# Tuning a nanobody against a Chitinophagaceae endonuclease domain

A lysine projects from the last helix of our target, an endonuclease domain-containing protein from Chitinophagaceae, and the starting nanobody meets it with a pair of aspartates. Structures and binding effects here are all computed predictions, plausible but unmeasured.

Target sequence: MEAPKKRHGYYHASASQFVGRLSFAQQHRQGPTKAERALWQKLKGNKICGCAFRRQFIIDRYIVDFVCLDRRLIIEVDGDYHLTLEQMERDKERADDLEALGFRVIRFRNEEVLQRMHQVLQVITKHLLNPHTPQS

Starting nanobody: QVQLVESGGGLVQAGGSLRLSCVVSGSISSTYVMGWYRQAPGKQRELVAAIFSDGDTFYVDSVKGRFTISKDNAKKTVYLQMNSLKPEDTADYFCNLNDLSSDITSVWGQGTQVTVSS

Computed backbone of the complex, before any changes:
Amino acid sequence: MEAPKKRHGYYHASASQFVGRLSFAQQHRQGPTKAERALWQKLKGNKICGCAFRRQFIIDRYIVDFVCLDRRLIIEVDGDYHLTLEQMERDKERADDLEALGFRVIRFRNEEVLQRMHQVLQVITKHLLNPHTPQS
Amino acid sequence: QVQLVESGGGLVQAGGSLRLSCVVSGSISSTYVMGWYRQAPGKQRELVAAIFSDGDTFYVDSVKGRFTISKDNAKKTVYLQMNSLKPEDTADYFCNLNDLSSDITSVWGQGTQVTVSS
């Protein structure tokens, strides 16, 4: 996994906060899931629309699964989704913070990535070509 | 191997129409996106229109209402119908294929010139 470079300006935090987040991620890294590995093989190397994706990239106080900085697109791959009121509030805050920085966040379940990769790639491509693509 | 062959470019007066064709030779998957890009002298290549294997389309604002992208699956051909052409549409037009079910990320044609005279 390629570590984020210090000069990429999506660190909207102090230098000590960035170092702390990087150190914490390194200490607690669990490695990518099977779904994340599968998706990365399709995204790496600028294969889709010439877009460069980064994985496990630090933006603000968050570590995102995948991001294309040039197109402001974040991709998250989630396991089974459970919704407590507290978890829903935290998920909304995360999405709001990233959207305030100009990013669109799209999410896929592990099962979608593993079983329907072609559909996942089609949705990603539609968002890369048109940031206002409907989600249906 | 997949190849793209464009045709249909030429010289046309402003207000006129042209239809570009892009024929795909070789095997493509059931999940892809094809698009038309254009490049005017001294400018970067830019997307004009795209069509997905499921039929969804996308157009840049400058051509909406004037250009229509379509496909014929049986002929493995993608078309760009260009109406109400303007001098600013003058460019080399390139067909592009992204096969989303394979490791091939992008295939380009050699391009076809469109020149719109005032």

Numbering runs sequentially along each chain, not by an antibody scheme. That lysine is the target's K126, on a helix that also presents H118, Q119, L121, Q122, T125 and L129. The site extends to the target's K42 and the loops holding K47 to C49 and N130 to H132. Mutations are always in the nanobody, and each round builds on the current lead.

## Round 1: F52Y and N98R

Consider F52Y with N98R, a pair predicted to weaken binding sharply. In CDR2, F52 lies across the target's Q122, T125, K126 and L129, while N98 in CDR3 only grazes the target's K47 and C49. The variant cannot be docked reliably. A crowded hydroxyl or an arginine near a target lysine could be responsible, but the two aren't separable. The starting design stays.

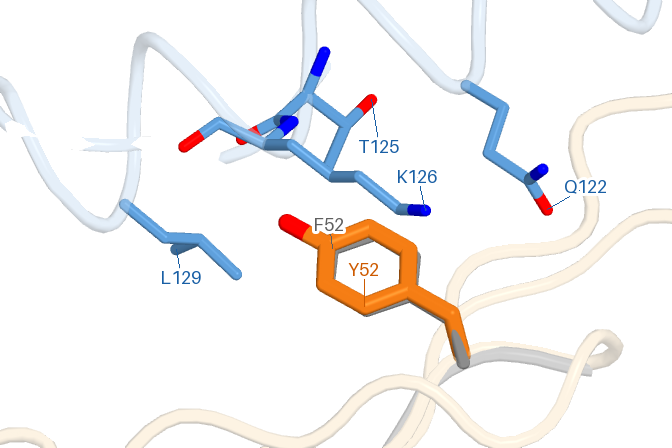
F52Y overlaid on the earlier pose beside Q122, T125, K126 and L129, with the old side chain gray, the new one orange and target residues blue. Only one of the repeated predictions is pictured each time, with dashes for its possible hydrogen bonds; the text goes by what most predictions agree on, which may be fewer bonds.

## Round 2: T31Y and F58I

The computed binding call for T31Y with F58I is a large gain. In CDR1, T31 touches the target's H118 and Q122, whereas Y31 settles against H118 alone. In CDR2, I58 keeps phenylalanine's contacts with the target's L129 and N130 and adds K126. The backbone of the nanobody's L100 also gains a hydrogen bond to H118.

A ring against histidine and a branched hydrocarbon against leucine both make chemical sense, though neither can claim the credit alone. Both carry forward.

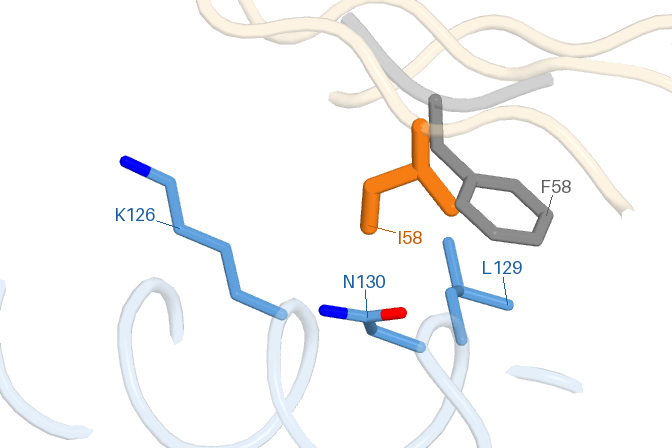
F58I with target residues K126, L129 and N130.

## Round 3: F52W

The change here is F52W, and the modelled verdict is stronger binding. Tryptophan covers the same target residues, Q122, T125, K126 and L129, and adds a hydrogen bond to T125. Its broader ring and indole NH probably suit this partly polar, partly greasy surface. Elsewhere, Y31 reaches the target's Q119 and L100 reaches T125, while I58 lets go of K126. W52 joins the current lead.

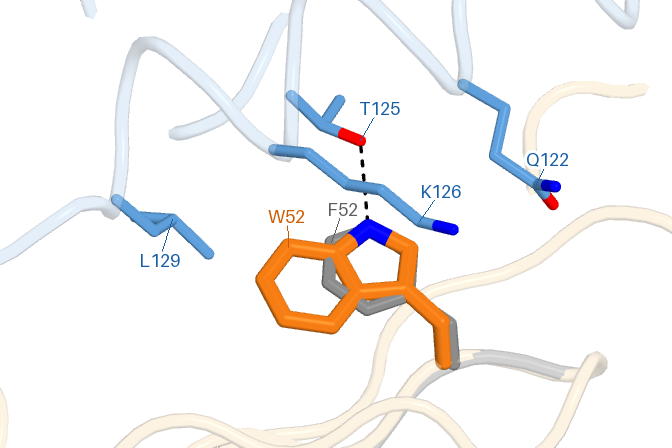
F52W with target residues Q122, T125, K126 and L129.

## Round 4: V33M and W52D

Against the current lead, V33M with W52D likely loses heavily on binding. V33 in CDR1 rests on the target's T125, which W52 also covers, and with both replaced no dependable complex emerges. Trading a broad ring for a small carboxylate plausibly strips away central packing, though the longer methionine could also interfere. Neither is kept.

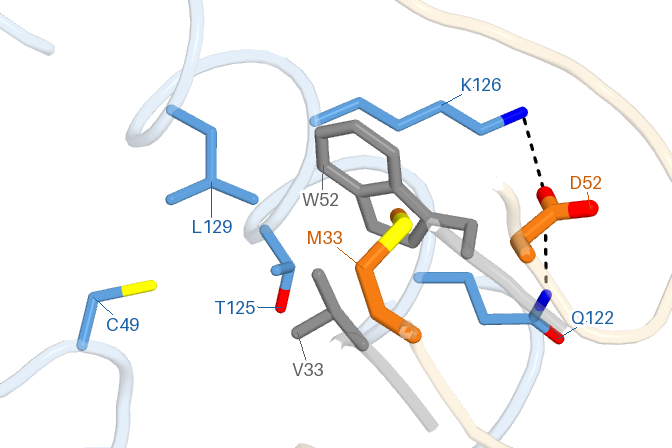
W52D and V33M with target residues C49, Q122, T125, K126 and L129.

## Round 5: Y32R and I104V

For Y32R with I104V, the predicted outcome is a loss of affinity. Y32 in CDR1 just brushes the target's Q122, and arginine finds no stable partner. In CDR3, I104 nestles among the target's K42, K47, I48 and L121, but the shorter valine reaches only K47 and I48. The nanobody also loses Y31's contact with Q119 and S53's hydrogen bond to Q122. Thinner packing, a disturbed CDR1 or both could explain it, and the pair is dropped.

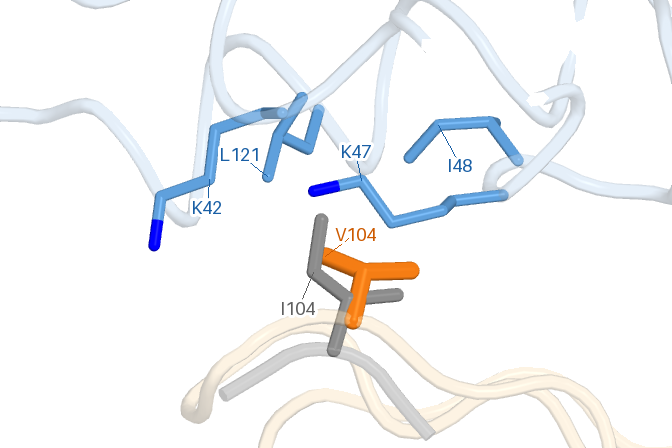
I104V with target residues K42, K47, I48 and L121.

## Round 6: D54Y and L100Y

Consider D54Y with L100Y, which is expected to make binding much worse. D54 in CDR2 hydrogen-bonds to the target's Q122 and forms a salt bridge with K126, while tyrosine merely leans on both. Y100 retains leucine's contacts with the target's L121, Q122 and T125.

The nanobody's V33 and I58 pick up L129 and N130 respectively, but W52 and S53 lose Q122, and Y31 loses Q119. The missing carboxylate is a reasonable suspect, as is the extra bulk at 100. The current lead stands.

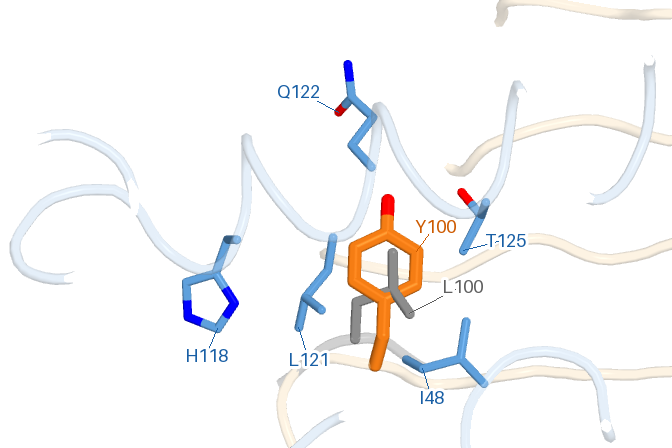
L100Y with target residues I48, H118, L121, Q122 and T125.

## Round 7: N98Q

The predicted binding call for N98Q is a gain. N98 touches the target's C49 and hydrogen-bonds to its backbone. Glutamine, one methylene longer, bonds to the backbones of both K47 and C49. That reach seems to let a neutral amide grip the target loop better, even though the nanobody's I104 slips off L121. Q98 carries forward.

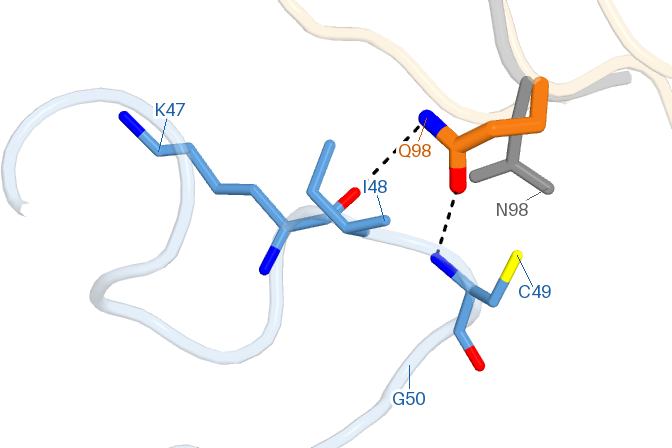
N98Q with target residues K47, I48, C49 and G50.

## Round 8: L100A

With L100A, the computed verdict is strongly destabilizing for binding. L100 in CDR3 spans the target's L121, Q122 and T125 and makes a backbone hydrogen bond to H118. Alanine keeps only L121. The nanobody's D54 also loses its bond to Q122, and I104 leaves K42 and K47, although D103 gains a salt bridge with K42. A methyl group is probably too small to seat CDR3 against the helix, so leucine stays.

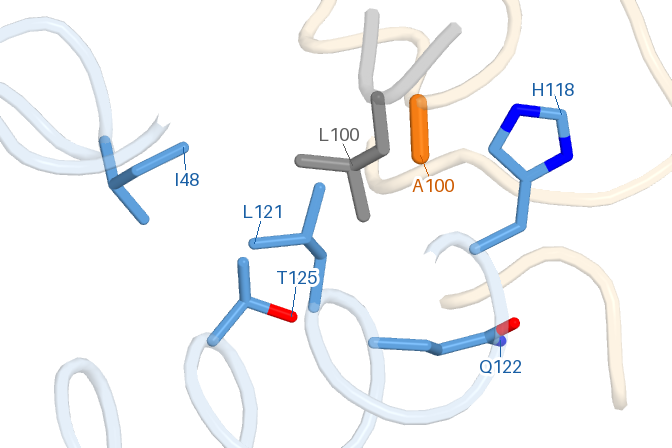
L100A with target residues I48, H118, L121, Q122 and T125.

## Round 9: Y31L and Y32L

Against the current lead, Y31L with Y32L likely loses on binding. L31 holds the target's H118 but misses Q119, and L32 gives up tyrosine's faint touch on Q122. A flat ring may cover the helix better at 31. However, this is another predicted loss involving Y32, which might help shape CDR1. Both tyrosines remain.

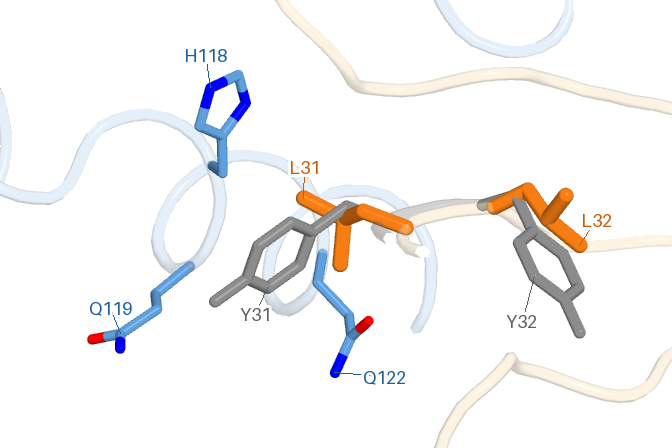
Y31L and Y32L with target residues H118, Q119 and Q122.

## Round 10: Y31F

For Y31F, the prediction is essentially unchanged affinity. Phenylalanine lies against the target's H118 and Q119 just as tyrosine does, suggesting that the ring does the work and the hydroxyl is optional. The current lead keeps Y31.

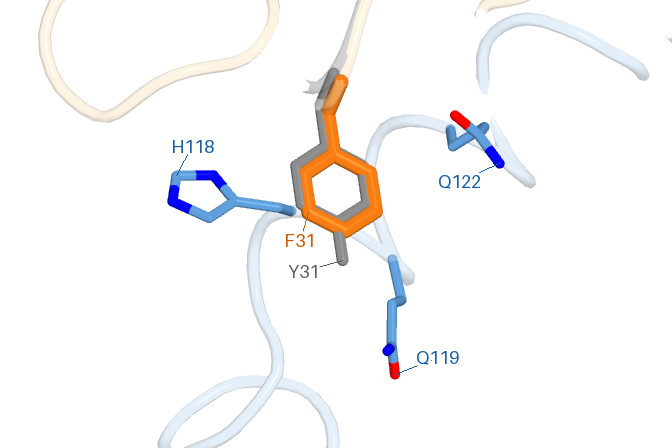
Y31F with target residues H118, Q119 and Q122.

## Round 11: L100V

Consider L100V, which is modelled to leave binding about the same. Valine retains the target's L121 and Q122 but loses T125 and the backbone bond to H118. The nanobody's D54 loses its bond to Q122, while Y31 gains one to H118. Unlike alanine, valine apparently has enough bulk to support the loop, and those lost bonds look dispensable or replaceable. L100 stays.

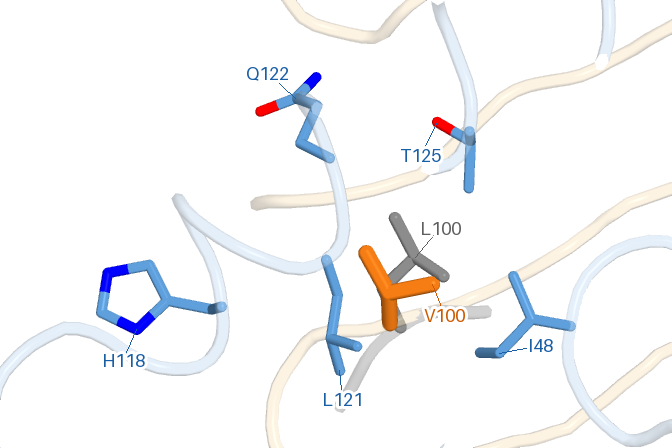
L100V with target residues I48, H118, L121, Q122 and T125.

## Round 12: S101L and S102N

The computed binding call for S101L with S102N is no real change. At CDR3 position 101, leucine turns a glancing contact with the target's H118 into proper packing. N102 loses serine's backbone hydrogen bond to the target's K42 and only skims it. Y31 gains a bond to H118 but leaves Q119, and L100's backbone bond disappears. These shifts may cancel out, and neither mutation is adopted.

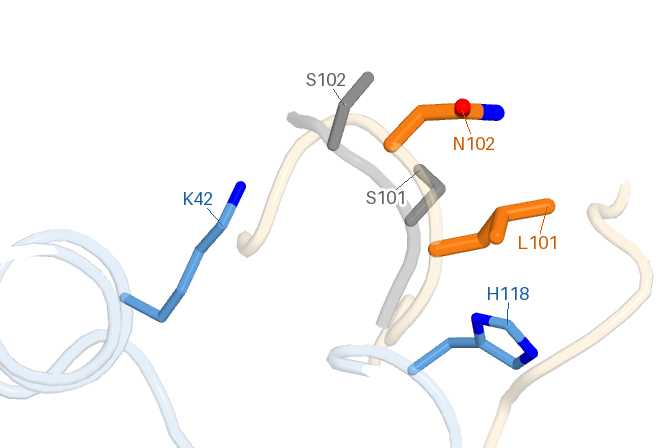
S102N and S101L with target residues K42 and H118.

## Round 13: W52I

The change is W52I, and the predicted verdict is far weaker binding. Isoleucine touches only the target's K126, giving up Q122, T125 and L129 along with the hydrogen bond to T125. The nanobody's Y31, D54 and L100 each lose an interaction too, while I58 picks up N130. Being hydrophobic seems insufficient here, since the site appears to need a ring's breadth. W52 stays.

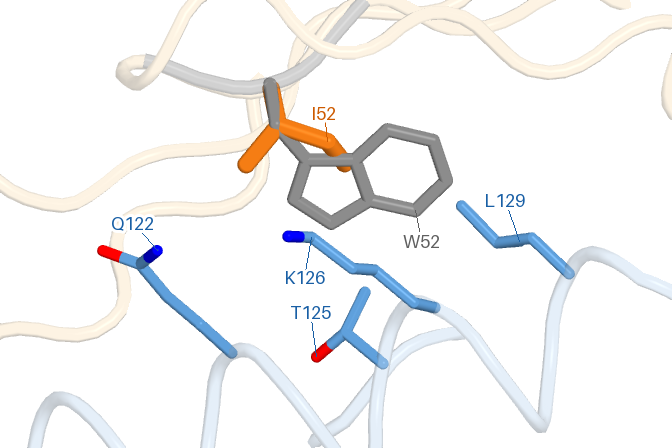
W52I with target residues Q122, T125, K126 and L129.

## Round 14: D56N and L100G

Against the current lead, D56N with L100G likely loses by a wide margin on binding. D56N removes the charge behind a CDR2 salt bridge with the target's K126, and glycine removes the side chain facing L121, Q122 and T125. No trustworthy binding arrangement results. Given the alanine result, glycine alone might suffice, so the value of D56's charge remains open. Both are discarded.

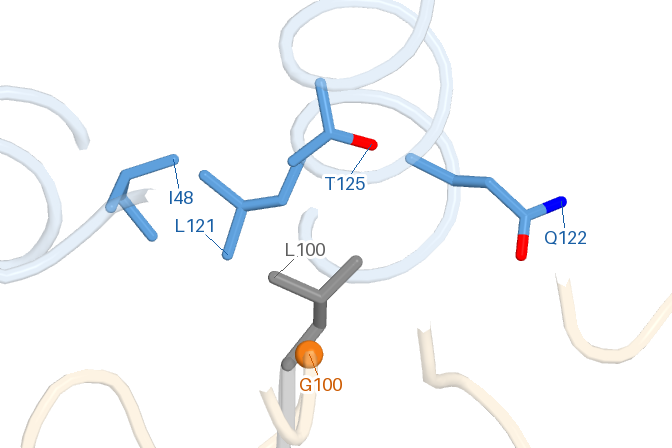
L100G overlaid on the earlier pose, with target residues I48, L121, Q122 and T125.

## Round 15: S102R

For S102R, the expected outcome is little change in affinity. Both residues hydrogen-bond to the target's K42 through their backbone, which probably explains why such a different side chain is tolerated. The current lead keeps serine.

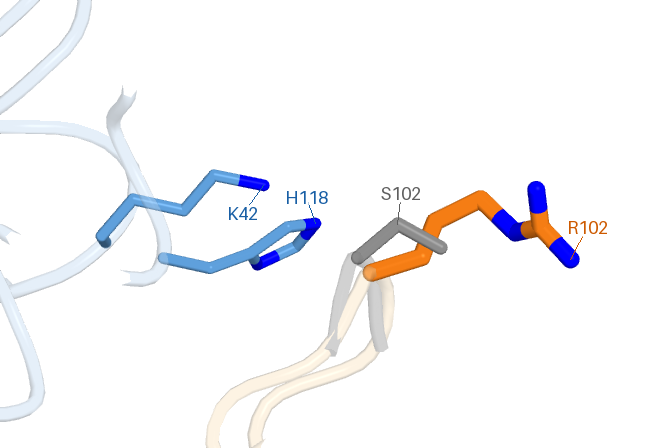
S102R with target residues K42 and H118.

## Round 16: Y59F

Consider Y59F, which is predicted to leave binding much as it is. Y59 in CDR2 hardly reaches the target's P131, and phenylalanine makes no persistent contact. At this fringe of the interface, the hydroxyl seems to offer little. Y59 is retained.

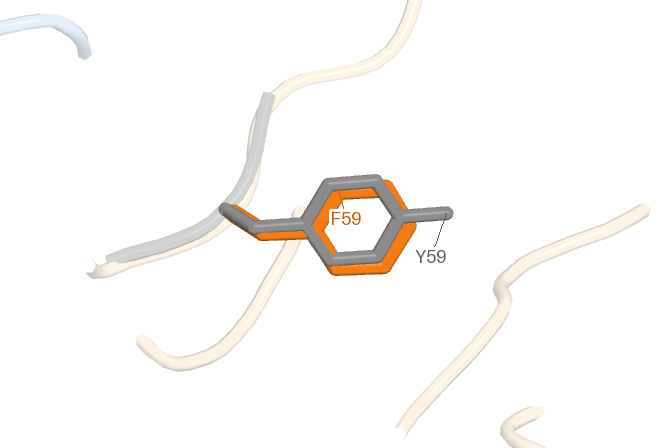
Y59F, with no target residue close enough to be drawn.

## Round 17: L100M

The modelled binding call for L100M is a tie. Methionine covers the target's L121, Q122 and T125 as leucine does, though without the backbone bond to H118. As with valine, a medium-sized hydrophobic side chain appears sufficient. Leucine stays.

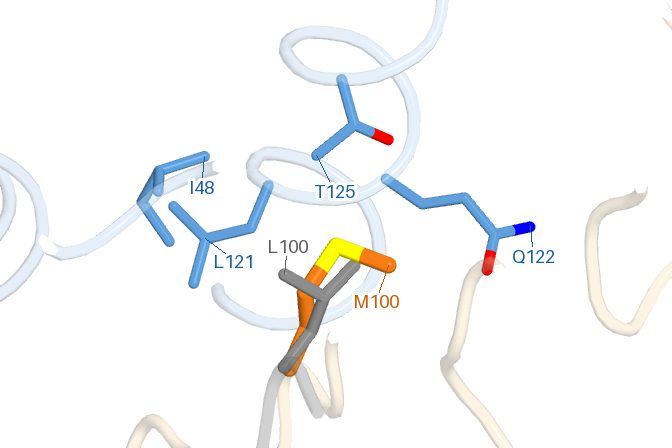
L100M with target residues I48, L121, Q122 and T125.

## What the predictions favor

The best design overall comes from round 7. It carries T31Y, F52W, F58I and N98Q and is predicted to bind far better than the start, with a confidently modelled interface.

Final nanobody: QVQLVESGGGLVQAGGSLRLSCVVSGSISSYYVMGWYRQAPGKQRELVAAIWSDGDTIYVDSVKGRFTISKDNAKKTVYLQMNSLKPEDTADYFCNLQDLSSDITSVWGQGTQVTVSS

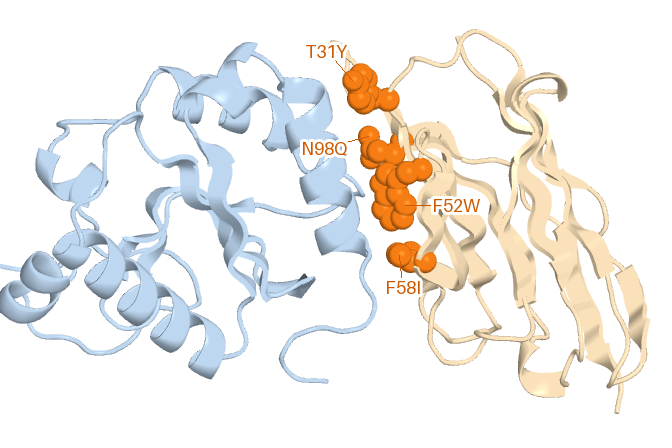
The whole final complex, with the target pale blue, the nanobody pale orange and side chains that differ from the start as orange spheres.

The predictions favor broad coverage of the target helix from H118 to L129. Nanobody position 52 does best with tryptophan, which spans the helix face and hydrogen-bonds to the target's T125. Position 100 wants leucine, valine or methionine against the target's L121 and Q122. Position 31 takes tyrosine or phenylalanine beside the target's H118 and Q119, and glutamine at 98 secures the backbone of the neighboring target loop.

With less certainty, since they change only in pairs, the predictions support keeping the nanobody's D54 and D56 at the target's K126, V33 at T125, I58 at L129 and I104 near I48, along with Y32. Positions 59 and 102 look more forgiving. Above all, avoid giving up the ring at 52 or shrinking 100 to alanine or glycine.